Interviewer: A phenylalanine on a helix of the target, the bacterial acyl-CoA thioesterase YigI, sits at the heart of this site, and a minibinder lies across it.

The target sequence is: MSELFQFGKQVLASQPFSALLGTELEAFEPGKAVLTLAVRDELKQQHGFVHGGVVSYLADNALTYAGGSVLGDSVTSEYKINYLRPALGERLTARATVLSSGQKQAVCQCEVIALNNGEERLVAVAQGTISKVEGKR

The starting binder, our current lead, is: MSEELEEEVEELMRRVLRVIRESGGGLERYLPIARSIYRRFKKAIKKNDPDANFYLWMLQQMLRFLERQQ

Computed backbone of the complex, before any changes:
Amino acid sequence: MSELFQFGKQVLASQPFSALLGTELEAFEPGKAVLTLAVRDELKQQHGFVHGGVVSYLADNALTYAGGSVLGDSVTSEYKINYLRPALGERLTARATVLSSGQKQAVCQCEVIALNNGEERLVAVAQGTISKVEGKR
Amino acid sequence: MSEELEEEVEELMRRVLRVIRESGGGLERYLPIARSIYRRFKKAIKKNDPDANFYLWMLQQMLRFLERQQ
């Protein structure tokens, strides 16, 4: 598992959009993915909270990684996110797990947590369908 | 069969990671090795093996990474 996790970190770091946002892989195994990022001023909206688009990106990416870990090459078919609290703090973490999977699809859930001054708060929850990409060129 | 291929994937990942950390050249030599392992793994994989699917997906990601280094 260590080698696969370490390479997963490298793959994520090599993706331009994830690198731009500073997203890091914290855990990665079949049925589970945890992604995290440090909050920077560039990620904040006018009121000083992390922009909802960043929260949504982190949830979406975590859902896709979790689903992909049991399906292989896959994409998010759909997901819904509920923003529960303002995303305030120095770090966001998205924890995604597979709730159910078949050969071609997985239903995953994700919780987005903000760390603010040593306290963790749930700021968003998401659920989505991850679909396997069939043998493409 | 799958267990032996999983060990090959892990060894490949270990070697590629070492090159990346050392900022060394020579990543291109791993592309044909990765392609060979991928073909064998894909043929060997059977339905509903989550651990094998995980290895396959990681191997797919490695192939894409190595191809971009060309």

Designer: The binder's first and third helices meet that residue, the target's F7. Every structure and binding effect here is a model's prediction, not an experimental finding.

Interviewer: If R to Y at position 14 and R to E at position 64 go into the binder, is the complex more or less stable?

Designer: Less stable, by prediction. The binder's R14, in the first helix, forms a salt bridge with the target's E3, and its R64, in the third, with the target's D73. Neither replacement can pair with an acid, and the variant cannot be placed reliably.

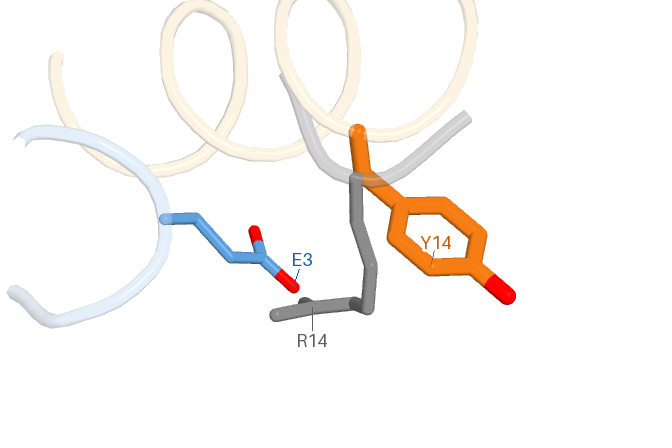
R to Y at position 14 beside the target's E3, with the old side chain gray, the new orange and target residues blue. The close-ups each come from a single predicted structure, whose polar contacts are dashed; the description keeps to bonds found in a majority of the models.

Interviewer: Suppose the current lead acquires R to E at position 64 and R to H at position 68. Which way does binding move?

Designer: Downward, the model expects, with no dependable placement. Glutamate may repel the target's D73. The binder's nearby R68 only grazes the target's S14, though its replacement could contribute too.

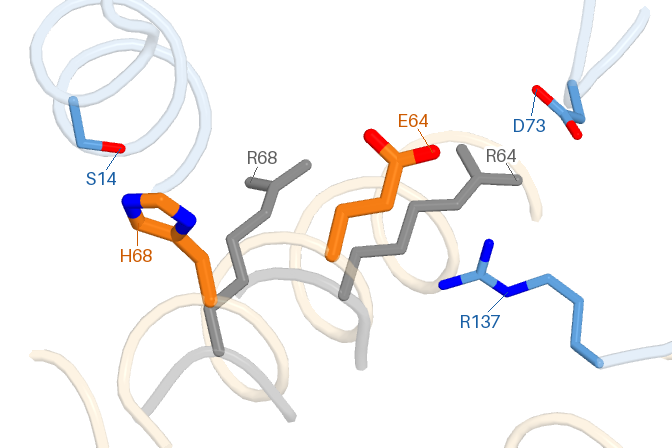
R to E at position 64 and R to H at position 68, with the target's S14, D73 and R137.

Interviewer: Does a design with E to Q at position 10 and L to K at position 17 bind weaker or stronger?

Designer: Weaker, as predicted, and its position is uncertain. In the first helix, glutamine removes a negative charge near the target's E3, but lysine puts a charge where leucine meets the target's Q6 and F7. That may outweigh any relief.

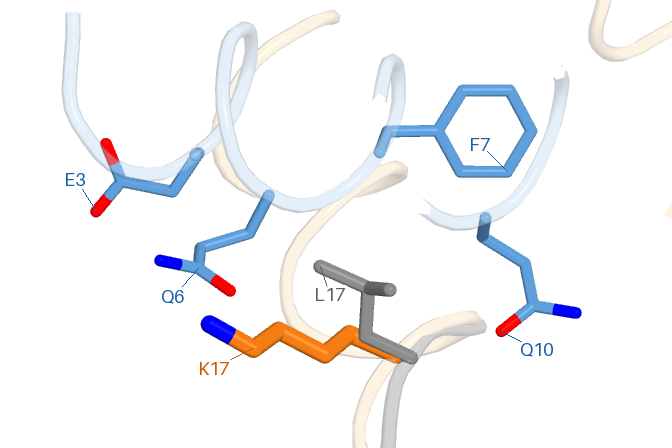
L to K at position 17, overlaid on the earlier pose, with the target's E3, Q6, F7 and Q10.

Interviewer: Is binding worse or better with F to M at position 54 and W to R at position 57?

Designer: Worse, in the model, with no trustworthy arrangement. These third-helix rings cover a broad surface: F54 reaches the target's L4, F28 and P30, and W57 its F28, Y65 and G68. Flexible side chains, one charged, probably cover it poorly.

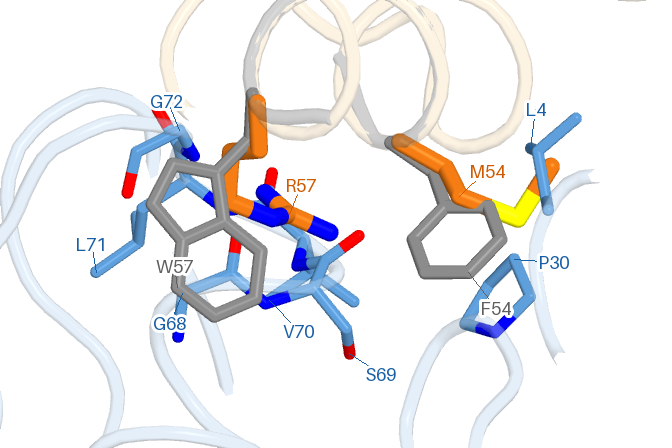
F to M at position 54 and W to R at position 57, overlaid on the earlier pose, with target residues including L4, P30 and G68.

Interviewer: With L to F at position 17 and D to E at position 51, is the complex more or less stable?

Designer: Less stable, as computed, and the fit is unresolved. A ring may suit the space beside the target's Q6 and F7 less well than leucine. The binder's D51, in the third helix, only brushes the target's P30, but the effects cannot be separated.

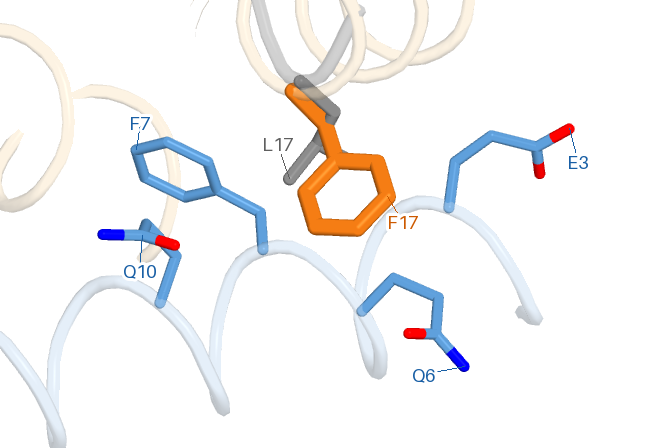
L to F at position 17, overlaid on the earlier pose, with the target's E3, Q6, F7 and Q10.

Interviewer: Where does binding move with R to Q at position 14 and Q to K at position 60?

Designer: Downward, by prediction, without a credible placement. Neutral glutamine cannot keep the salt bridge to the target's E3. Lysine may also disturb the hydrogen bond from the binder's Q60, in the third helix, to the backbone of the target's D73.

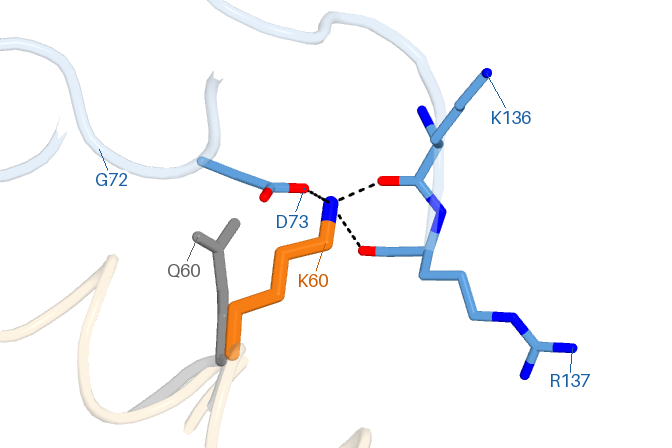
Q to K at position 60, with the target's G72, D73, K136 and R137.

Interviewer: Is a design with Y to W at position 55 and R to H at position 64 a weaker or stronger binder?

Designer: Weaker, the model suggests, and it finds no settled fit. Tryptophan adds bulk where the third helix meets the target's L4. Histidine, shorter and mostly neutral, is probably a poor partner for the target's D73.

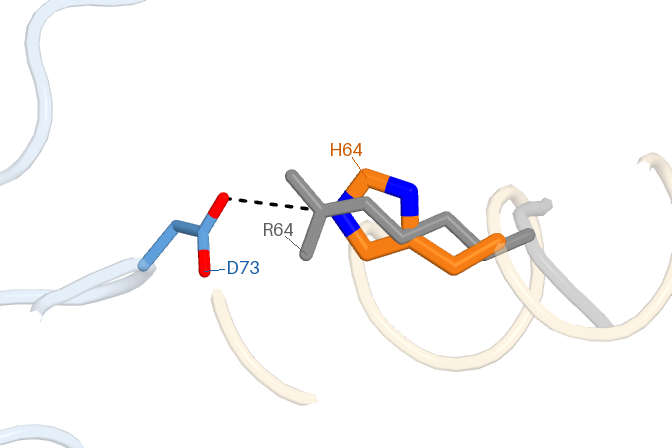
R to H at position 64, with the target's D73.

Interviewer: Worse or better with K to T at position 47 and M to I at position 58?

Designer: Predicted binding is worse, and the placement doubtful. The binder's K47, in the second helix, just skims the target's Q103. Its M58, in the third, nestles among the target's L4, F7 and F28, where branched isoleucine may lack the reach.

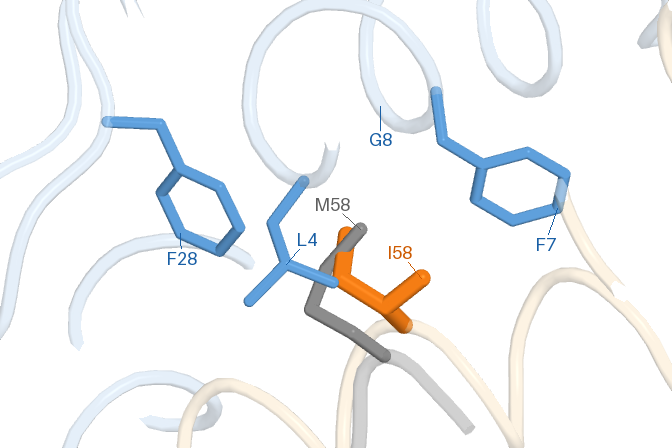
M to I at position 58, with the target's L4, F7, G8 and F28.

Interviewer: Do F to W at position 54 and Q to E at position 60 make the complex more or less stable?

Designer: Less stable in the model, with no reliable geometry. Tryptophan may crowd the space by the target's F28 and P30. Glutamate cannot donate glutamine's hydrogen bond, and it brings negative charge toward the target's D73.

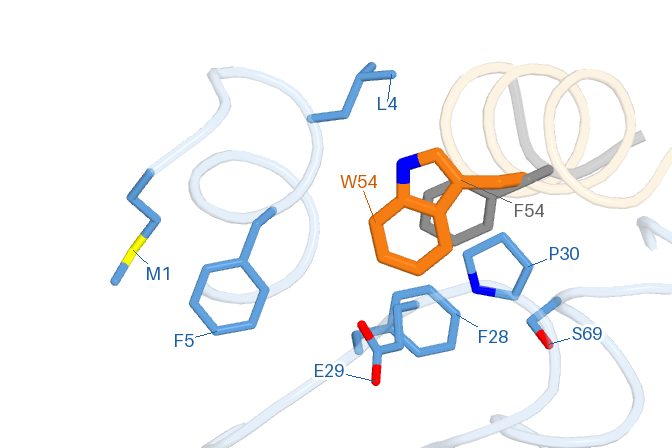
F to W at position 54, with target residues including L4, F28, P30 and S69.

Interviewer: If the current lead takes R to T at position 14 and Y to F at position 55, which way does binding go?

Designer: Downward, as computed, with the placement unclear. Phenylalanine retains a ring for the target's L4, so I suspect threonine, which cannot form the salt bridge with the target's E3.

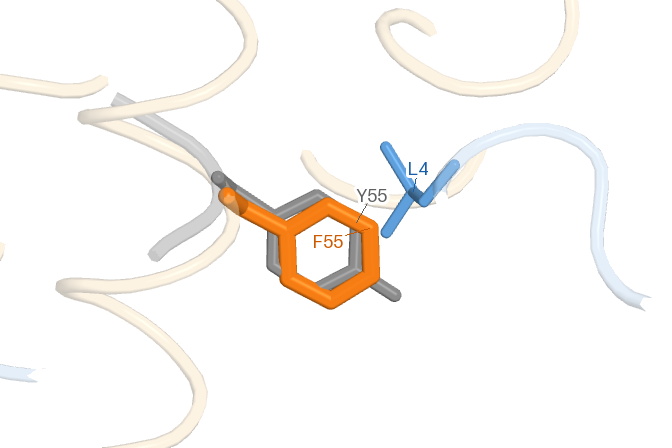
Y to F at position 55, with the target's L4.

Interviewer: Weaker or stronger with M to F at position 13 and I to L at position 33?

Designer: Much stronger, by prediction, and this becomes the current lead. In the first helix, F13 meets the target's E3, L4 and F7 as methionine does, perhaps with a firmer nonpolar face. Position 33, in the second helix, makes no lasting contact either way, but neither replacement can be credited alone.

The binder's W57 gains a hydrogen bond to the target's D73 and leaves Y65. The binder's Q60 loses its backbone bond, and its Q61 leaves the target's V11. These contacts hardly explain so large a gain.

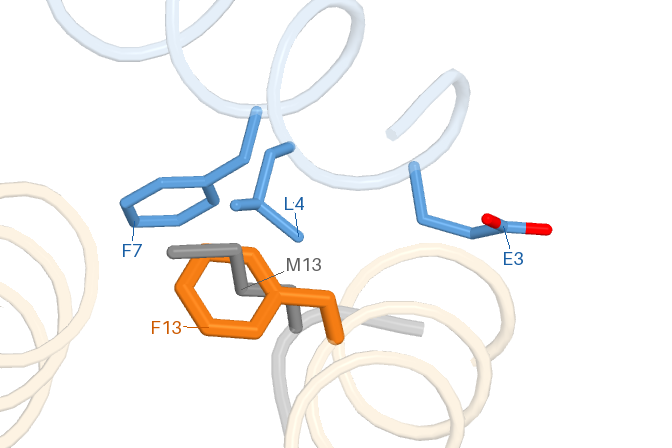
M to F at position 13, with the target's E3, L4 and F7.

Interviewer: Is binding worse or better with R to Y at position 14 and R to I at position 64?

Designer: Worse, the model says. Tyrosine still touches the target's E3, but isoleucine has no lasting contact, and both salt bridges vanish, a likely cause. The binder's W57 also slips off the target's G68 and S69, although its N48 gains contact with the target's Q103.

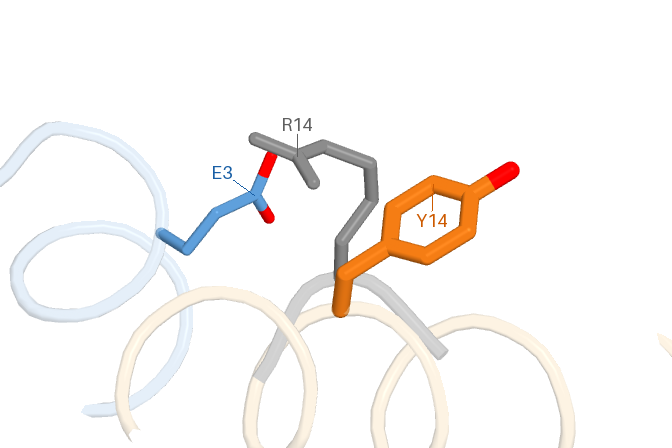
R to Y at position 14, with the target's E3.

Interviewer: More or less stable with V to I at position 9 and I to L at position 20?

Designer: About equally stable, as modelled, so the current lead stays. Both are mild first-helix replacements at the rim. Position 9 grazes the target's L4 either way, and position 20 merely loosens against the target's Q10.

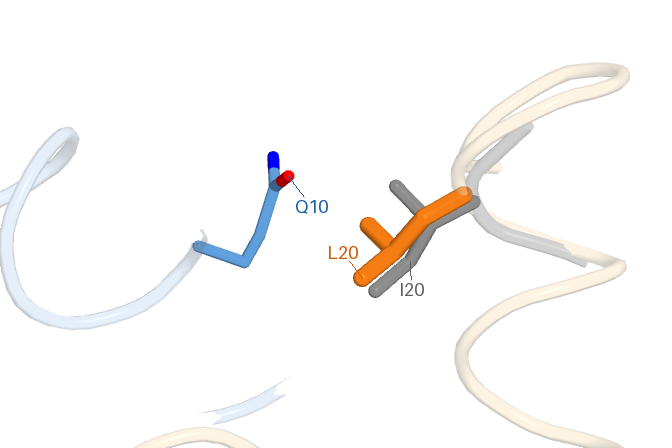
I to L at position 20, with the target's Q10.

Interviewer: Where does binding head with N to M at position 53 and M to W at position 62?

Designer: Sharply downward, by prediction, with no convincing placement. In the third helix, N53 lightly touches the target's V70 and M62 rests against its F7. Tryptophan may be too bulky there, though losing the polar asparagine could matter too.

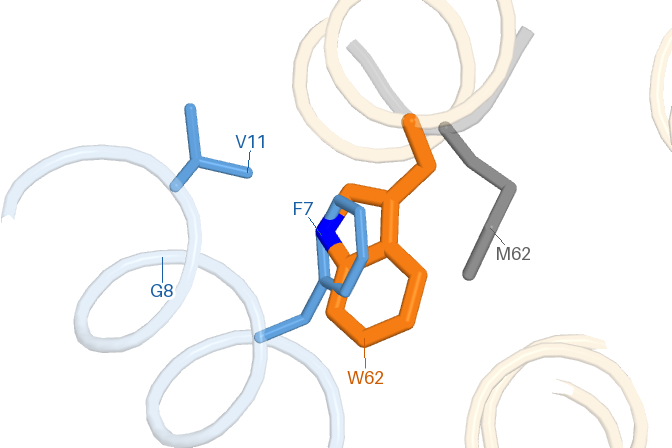
M to W at position 62, overlaid on the earlier pose, with the target's F7, G8 and V11.

Interviewer: Weaker or stronger with W to Q at position 57 and M to V at position 62?

Designer: Far weaker, the model expects, and the arrangement is uncertain. Glutamine removes the ring covering the target's F28, G68 and G72, while valine may fall short of its F7. Both plausibly cost nonpolar contact.

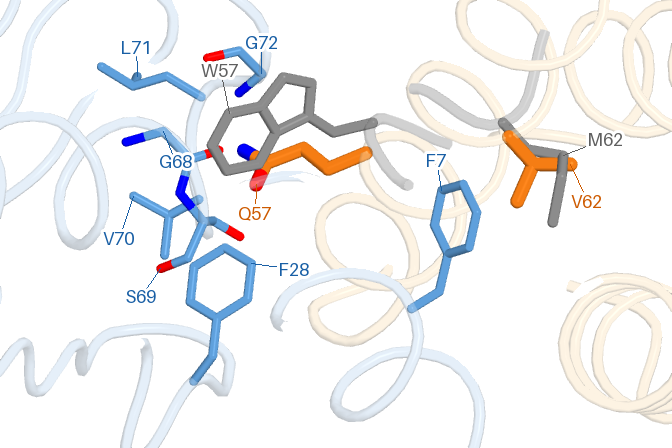
W to Q at position 57 and M to V at position 62, overlaid on the earlier pose, with target residues including F7, F28 and G68.

Interviewer: Worse or better with M to S at position 1 and Q to M at position 61?

Designer: Better, as predicted, making this the current lead. The binder's tip has no lasting contact either way. In the third helix, Q61 brushes the target's F7 and D73, and methionine only F7. A nonpolar side chain may suit that neighborhood, but the contacts leave the gain unexplained.

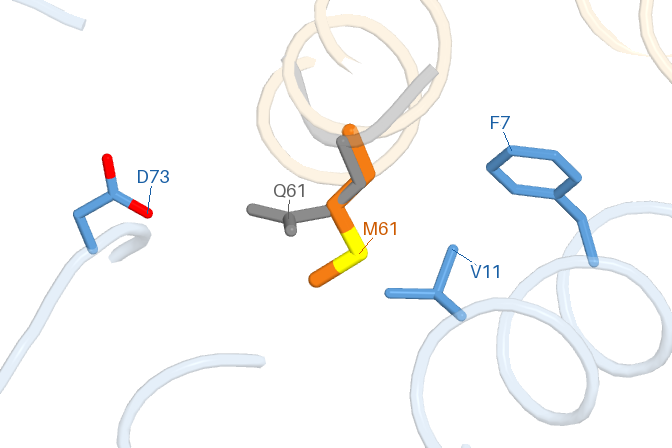
Q to M at position 61, with the target's F7, V11 and D73.

Interviewer: Is the complex more or less stable with L to K at position 17 and N to R at position 48?

Designer: Less stable, as computed. Lysine forms a salt bridge with the target's E3 but gives up leucine's contact with its Q6 and F7. Arginine, in a binder loop, loosens contact with the target's Q103. The new charge pair apparently cannot repay those losses.

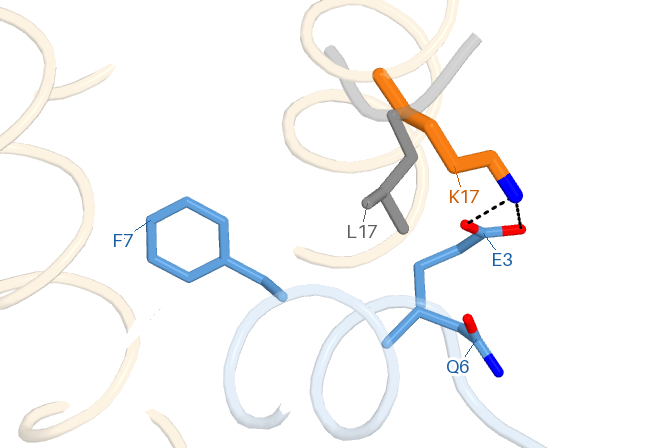
L to K at position 17, with the target's E3, Q6 and F7.

Interviewer: Which way does binding move with W to F at position 57 and E to R at position 67?

Designer: Upward, by prediction, giving a new current lead. Phenylalanine keeps the target's F28, G68, G72 and D73, losing S69 and the hydrogen bond. Position 67, in the third helix, has no lasting contact before or after.

The binder also shifts. Its Y30 now meets the target's F7 and hydrogen-bonds to Q10, its L33 reaches the target's E3, and its F13 leaves E3 and L4. Its E10 no longer sits near that acid. This reseating may explain the gain, and either replacement could drive it.

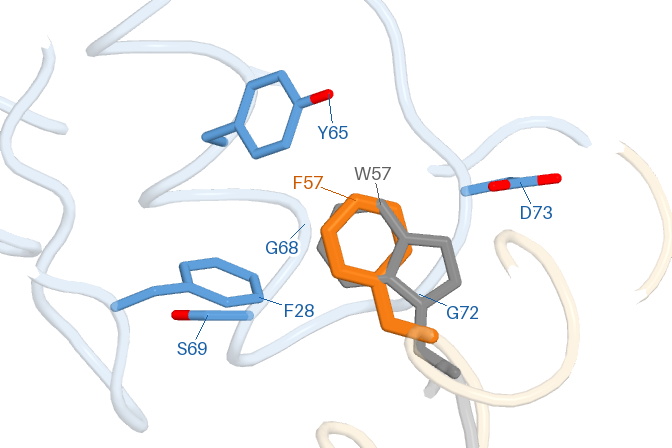
W to F at position 57, with the target's F28, Y65, G68, S69, G72 and D73.

Interviewer: Which design is best overall?

Designer: That one, predicted to bind far better than the start, with a confidently modelled interface. It carries S1, F13, L33, F57, M61 and R67.

Its sequence is: SSEELEEEVEELFRRVLRVIRESGGGLERYLPLARSIYRRFKKAIKKNDPDANFYLFMLQMMLRFLRRQQ

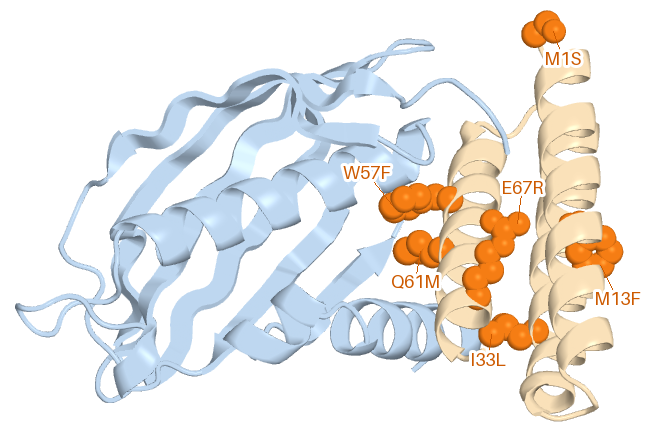
The final complex, with the target pale blue, the binder pale orange and side chains that differ from the start as orange spheres.

Interviewer: What does this target want from a binder?

Designer: The predictions favor a nonpolar third-helix face: rings at binder positions 54 and 57 over the target's F28, methionines at 58, 61 and 62 along its L4, F7, V11 and F28, and Y55 and F65 alongside. The binder's second helix adds Y30 and L33 against the target's F7.

At the edge, they favor arginine at 64 for the target's D73, with the binder's N53 and Q60 hydrogen-bonding to target backbone. The binder's F13, L17 and R14 are retained, though their contacts belong to the earlier pose.

They disfavor designs with acids facing the target's D73, polar replacements for the ring at 57, lysine at 17, or tryptophan at 54 or 62. Since replacements come in pairs, each single-position preference remains an inference.